# Editing a minibinder against a Desulfosarcina 5' nucleotidase

The target is an NT5C-type 5' nucleotidase from Desulfosarcina, possibly a single domain of it.

Target sequence: MMIEDDKKTVYVDFDDVLCSTAESLLEILFEQYGKKISYENLTHFDLSTCMKITNDKVDRILDIAHSDEKILQNDPVHNASEALSMISEMGYAIEIVTGRPRFTKTASEAWLSTYRIPYDNIYFVNKYARQGNGYGDAETLSLEDIKKMKFSFAVEDSLDTAVFISNHLNIPVFLLDRPWNKKGAADTNIKRCRGWGQIMETLSNYPM

Starting binder sequence: DEEDKKREFLKIAARKLYELENAEEEKGGKKSKSKDITEELFKLFLDGLRNPKTKTPEEFEKEFDKFVKDYLFDKFKKR

In silico complex, binder last:
């Protein structure tokens, strides 16, 4: 596993990397449909599969989760702000790369400010080939656009996205351990970490 | 030189952050208490990076360890 020193930038995912989105989705699921599912039972990235609800209900939950109110209510992931501040002080530019629809930009930036998450840019990318508002406008990036970008390493919670980054950008990917990514690919670029502290400990041991 | 010193501060800070994570996972520790400690860790880390002529990595570690000991001692005292 090797980190490129020529361009000091880092790819940082948003949902369930910086903020606790899965917990918010479980609250919304209960509020809207009366269904209680433990966090540990979110064993698939696909929500209709792990929540055992129809795609229409998933769409409704995501619409609510992407409202300004719900975005601003998200709790931060433990140690994210401190870890990224250390990364920034070591000279990395922090590039947030999110699958959120672009209309969430204002609330997302307000949330980042509230919790003092350092970052240099935020990119909205249709990572999951979704249709509808906020996913197809001219300023939303594609996975092809991500292939053209340069990063020293990446932090993700999605196994499929981590594999995509590993295969096409050939950089280290720190995969935050989550119930929906427990069955991991044996890829030498992907390092499973329990949290931001383990990410930082692992990063500190890389040659600079 | 400057990059080597930054790396030494980072190694210490990262190890302490990881140790705090592990302790919280084992005990289900209170988030507010851990948050105070991680904020101090970053404060001392930043002070070390910005004052390289007067702060060594060893002094940073001793200062943080003392803070943690004093903080935990206060928590064991009943209010």
């Amino acid at each position: 596993m090797m980190i490129e020193d020529d361009k000091k930038t880092v790819y940082v995912d948003f949902d369930d990397v910086l903020c606790s989105t899965a917990e918010s989705l479980l609250e919304i699921l209960f509020e809207q449909y009366g269904k209680k599912i433990s966090y540990e039972n979110l064993t698939h990235f696909d929500l209709s599969t792990c929540m055992k609800i129809t795609n229409d209900k998933v769409d409704r939950i995501l619409d609510i989760a992407h409202s300004d109110e719900k975005i601003l209510q998200n709790d931060p992931v433990h140690n994210a702000s401190e870890a990224l501040s250390m990364i920034s002080e070591m000279g990395y530019a922090i590039e947030i790369v999110t699958g959120r629809p672009r209309f969430t930009k204002t609330a997302s930036e307000a949330w980042l400010s509230t919790y003092r998450i350092p970052y240099d840019n935020i990119y909205f990318v249709n990572k999951y080939a979704r249709q509808g508002n906020g996913y197809g406008d001219a300023e939303t990036l594609s996975l092809e656009d991500i292939k053209k970008m340069k990063f020293s390493f990446a932090v993700e919670d999605s196994l499929d996205t981590a594999v995509f980054i590993s295969n096409h950008l050939n950089i280290p990917v720190f995969l935050l351990d989550r119930p929906w990514n427990k069955k991991g690919a044996a890829d030498t670029n992907i390092k499973r970490c329990r949290g931001w502290g383990q990410i930082m400990e692992t990063l500190s041991n890389y040659p600079m | 030189d400057e990059e080597d010193k930054k790396r030494e501060f980072l190694k210490i800070a990262a190890r302490k952050l990881y140790e705090l994570e592990n302790a919280e996972e084992e005990k289900g520790g209170k988030k507010s208490k851990s948050k105070d400690i991680t904020e101090e860790l970053f404060k001392l880390f930043l002070d070390g990076l910005r004052n390289p002529k007067t702060k060594t990595p060893e002094e940073f570690e001793k200062e943080f360890d003392k803070f943690v000991k004093d903080y935990l001692f206060d928590k064991f005292k009943k209010r």

Every structure and every effect on binding described here is computed rather than measured.

## R to K at position 50

The first candidate changes R to K at position 50, in the binder's second helix. Predicted verdict: neutral.

R50 forms a salt bridge with target E89, whereas K50 keeps the charge but finds no lasting partner. Meanwhile, binder T38 gains a hydrogen bond to target E82, and binder F42 settles against target E89. The bridge may be worth little, or these contacts may offset its loss. The starting design remains the parent sequence.

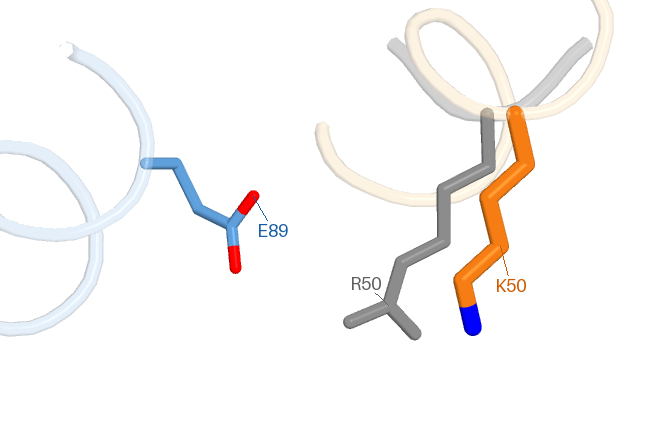
R to K at position 50 beside target E89, with the old side chain gray, the new one orange and the target blue. Dashes in these pictures mark polar contacts in a single prediction; the text counts only contacts that most of the models share.

## A to N at position 14

With A to N at position 14, the predicted association with the target deteriorates sharply.

A14, in the first helix, rests against target M200. With asparagine there, no reliable bound pose emerges. A larger, polar side chain probably fits poorly where a methyl group meets a nonpolar surface. The parent sequence keeps A14.

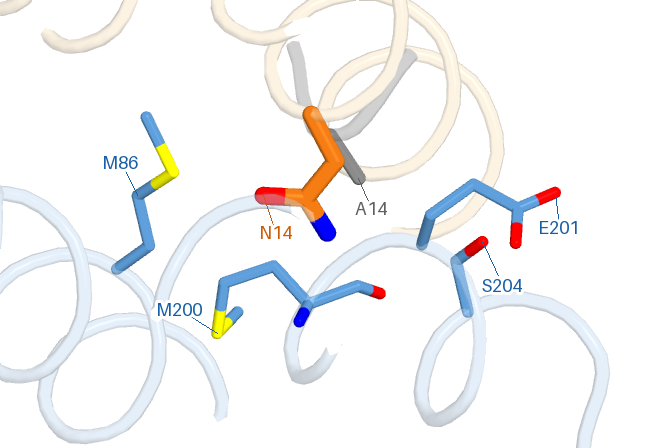
A to N at position 14, laid onto the parent's pose, with target M86, M200, E201 and S204.

## Y to S at position 18

The candidate with Y to S at position 18 has a tighter modeled grip on the target than before.

Y18, in the first helix, hydrogen-bonds to target R194 and lies against G197, Q198 and E201. Serine gives up R194 and Q198, stays against G197 and E201, and adds a hydrogen bond to E201. Binder F42 also picks up target E89. A small hydroxyl side chain may let the helix seat more comfortably than a bulky ring does. This candidate becomes the parent sequence.

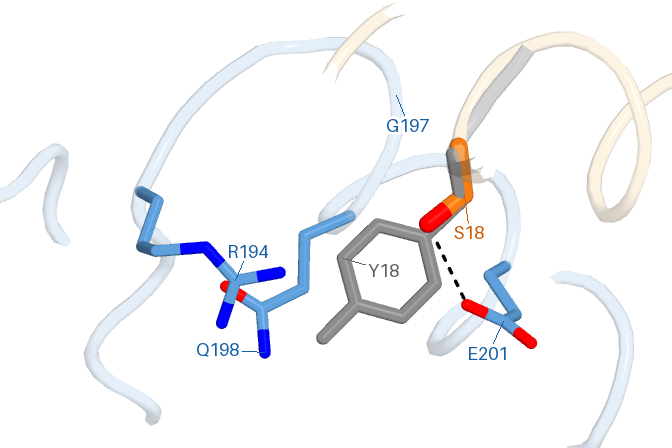
Y to S at position 18, with target R194, G197, Q198 and E201.

## R to K at position 7

Should R to K at position 7 be adopted, the target is expected to be held about equally tightly.

R7, early in the first helix, hydrogen-bonds to the backbone of target Y206. Lysine loses that bond and only grazes target M90 and M208, so the bond looks dispensable, at least while a long, positive side chain remains. The parent sequence is unchanged.

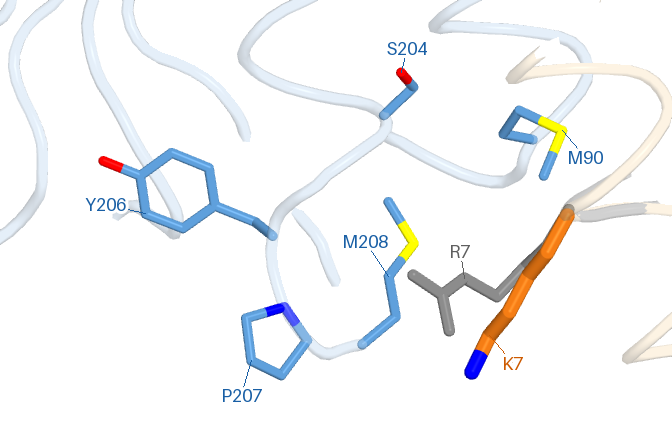
R to K at position 7, with target M90, Y206 and M208.

## R to Q at position 7

What is modeled here is R to Q at position 7, and it appears to impair binding.

Glutamine also loses the bond to target Y206, and merely brushes S204 and M208. Since lysine tolerates that loss, the missing positive charge or shorter reach may be what matters in this setting. The parent sequence keeps R7.

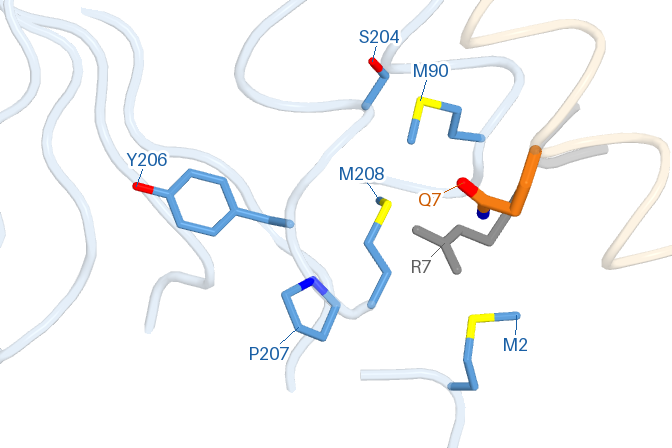
R to Q at position 7, with target S204, Y206 and M208.

## R to Q at position 7, L to F at position 10, E to T at position 39

This candidate combines R to Q at position 7, L to F at position 10 and E to T at position 39. Predicted verdict: a large gain.

In the first helix, L10 touches target M90 and S204. F10 keeps both and extends to M86, M200, L203 and M208, a methionine-rich patch whose flexible, nonpolar side chains suit an aromatic ring. Q7 now lies against target M208 and hydrogen-bonds to its backbone instead of that of Y206. Position 39, in the second helix, has no stable contact before or after.

Elsewhere, binder L17 reaches target A83 and binder T38 hydrogen-bonds to target E82, while binder E21 loses a hydrogen bond to target N79. The ring is a plausible source of the gain, especially as Q7 alone is unfavorable, but no candidate isolates it. All three edits enter the parent sequence.

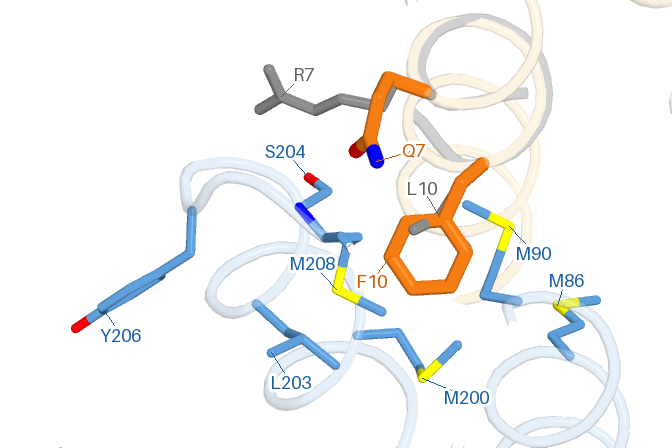
L to F at position 10 and R to Q at position 7, with target M86, M90, M200, L203, S204, Y206 and M208.

## F to N at position 42

With F to N at position 42, the computed association seems to hold.

F42, in the second helix, covers target S85, M86 and E89. Asparagine instead hydrogen-bonds to target S81 and meets E82, and binder K6 gains contacts with target E89, including a salt bridge. Binder A13 and L41 lose target M86, and binder E24 loses its hydrogen bond to target H78. New polar contacts may balance these losses. The parent sequence retains F42.

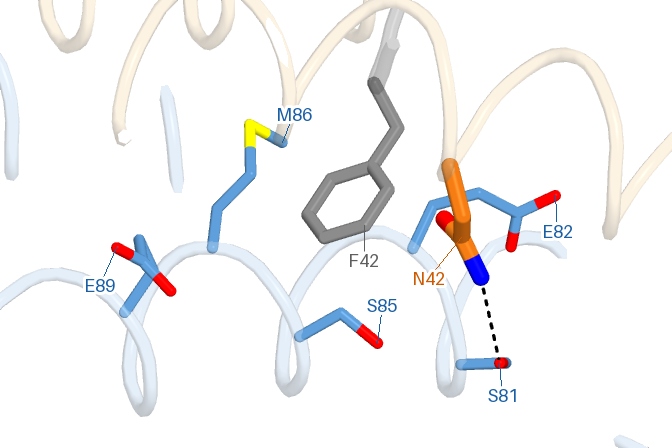
F to N at position 42, with target S81, E82, S85, M86 and E89.

## A to G at position 14

The candidate with A to G at position 14 has a far looser predicted grip than before.

Without the methyl group that sits against target M200, glycine only skims G197, M200 and E201, and binder L17 loses target N79, A83 and G197. Glycine also tends to destabilize helices. Together with the asparagine result, this suggests a need for a small, helix-favoring side chain. A14 stays.

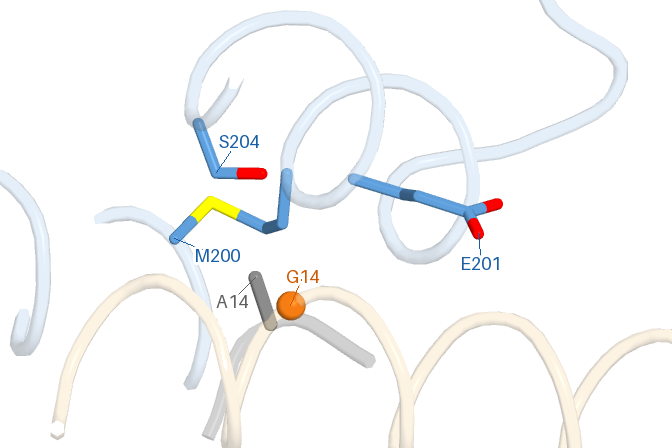
A to G at position 14, with target M200, E201 and S204.

## L to F at position 44

Should L to F at position 44 be adopted, the target is predicted to be held much more weakly.

Neither residue at this second-helix position makes lasting contact with the target, so the effect is probably indirect, perhaps through the ring disturbing the binder's own packing. Binder L17 and L41 lose target A83 and M86 respectively, and binder T38 loses its hydrogen bond to target E82. New contacts from binder K6 to target E89 and binder F42 to target E82 apparently cannot compensate. L44 stays.

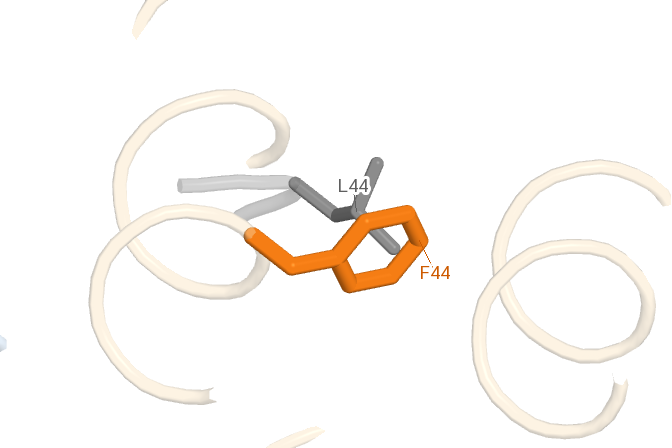
L to F at position 44, with no target residue near enough to draw.

## R to K at position 15

The edit modeled next is R to K at position 15, and it appears to impair binding severely.

Both side chains are positive, and both only graze target E201 from the first helix. The contacts do not explain this result. The parent sequence keeps R15.

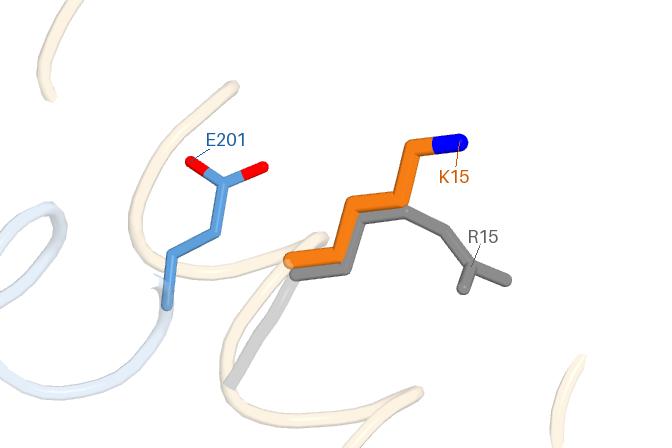
R to K at position 15, with target E201.

## T to V at position 38

This candidate changes T to V at position 38. Predicted verdict: neutral.

T38, in the second helix, both touches and hydrogen-bonds to target E82. Valine has a similar shape without the hydroxyl, so it keeps only the packing. Binder L17 also loses target A83. Neither lost contact seems essential, and the parent sequence is unchanged.

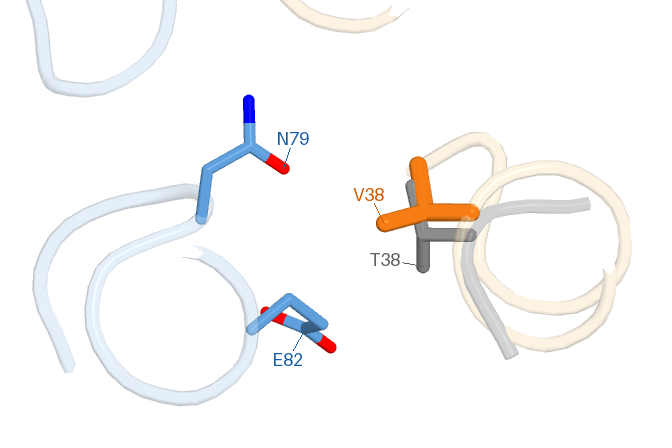
T to V at position 38, with target N79 and E82.

## S to Q at position 32

With S to Q at position 32, the predicted association stays about the same.

S32 sits in a binder loop at the fringe of target H78, and glutamine makes no persistent contact. Exchanging polar residues at the edge of the interface probably changes little. The edit is not carried forward.

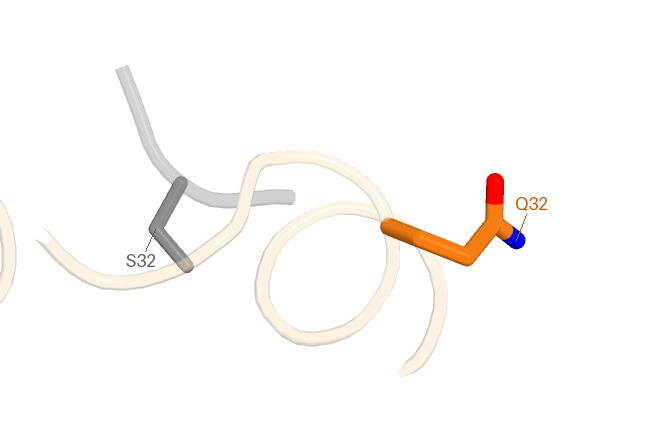
S to Q at position 32, with the old binder laid onto the new pose and no target residue near enough to draw.

## N to K at position 22, T to L at position 38, F to M at position 45

The candidate with N to K at position 22, T to L at position 38 and F to M at position 45 has a much looser modeled grip.

In the first helix, N22 hardly reaches target R194, whereas K22 presses a like charge against it. In the second, L38 gives up threonine's hold on target E82 and just brushes N79. F45 lies against target M86 and M90, but M45 only skims M86. Binder L17, L41 and F42 lose contacts, while K6, F42 and L46 gain others. Repulsion and poorer packing could both contribute, but their effects cannot be separated. None of the edits is kept.

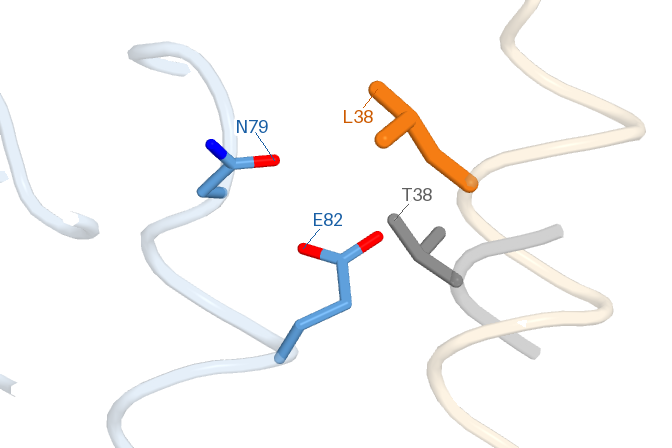
T to L at position 38, with target N79 and E82.

## L to S at position 17

Should L to S at position 17 be adopted, the target is expected to be held far more weakly.

L17, in the first helix, nestles against target N79, A83 and G197. The serine candidate cannot be placed on the target with confidence. A short, polar side chain probably leaves that space unfilled. L17 stays.

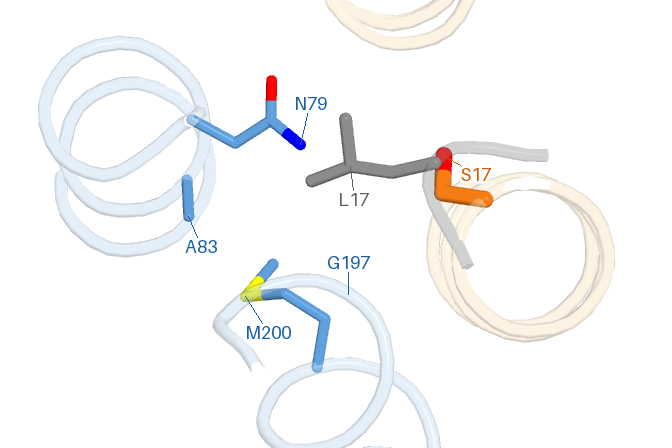
L to S at position 17, with target N79, A83, G197 and M200.

## E to Q at position 3, D to A at position 4, R to K at position 15

Modeled here are E to Q at position 3, D to A at position 4 and R to K at position 15, and together they appear to impair binding.

All lie in the first helix. E3 has no stable contact, while Q3 lightly touches target K8, M90 and M208. Position 4 stays unengaged, and position 15 still grazes target E201. Binder Q7 gains a hydrogen bond to the backbone of target Y206, and binder F10 reaches target I87. The loss is milder than with K15 alone, so the other edits may partly compensate. The parent sequence is unchanged.

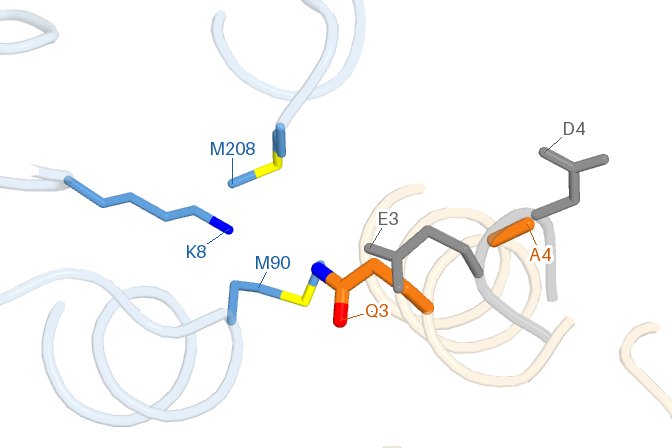
E to Q at position 3 and D to A at position 4, with target K8, M90 and M208.

## What the target wants from a binder

The best design carries R to Q at position 7, L to F at position 10, Y to S at position 18 and E to T at position 39. It is predicted to bind far better than the start, with a confidently modeled interface.

Final sequence: DEEDKKQEFFKIAARKLSELENAEEEKGGKKSKSKDITTELFKLFLDGLRNPKTKTPEEFEKEFDKFVKDYLFDKFKKR

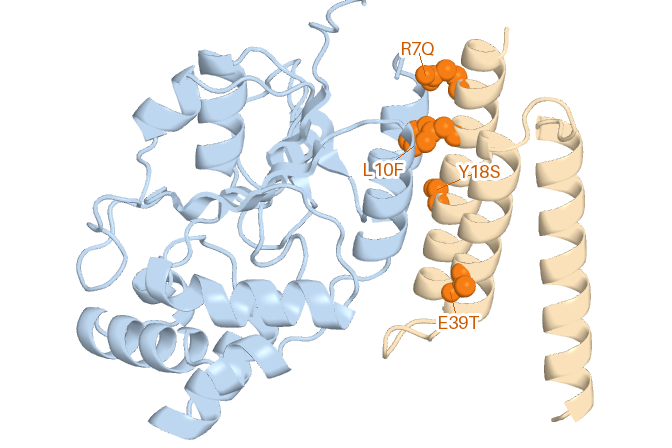
The final complex, with the target pale blue, the binder pale orange and side chains that differ from the start as orange spheres.

The predictions favor a closely fitting first helix on the binder: alanine at 14 against target M200, leucine at 17 against N79, A83 and G197, and serine rather than tyrosine at 18 beside E201. Phenylalanine at 10 fills the methionine-rich patch, though its benefit is seen only alongside Q7 and T39. Binder E21 bonds to the backbone of target W196 to Q198, and binder E25 pairs with target R194, but neither is tested by an edit.

In the second helix, nonpolar L41, F42, F45, L46 and L49 cover the surface around target M86, E89 and M90. The predictions tolerate asparagine at binder position 42, valine at 38 and lysine at 50. They disfavor glycine or asparagine at 14, serine at 17, glutamine at 7 on its own, and the combination of K22, L38 and M45. They also favor keeping binder R15 over lysine and L44 over phenylalanine, even though these residues make little or no contact with the target.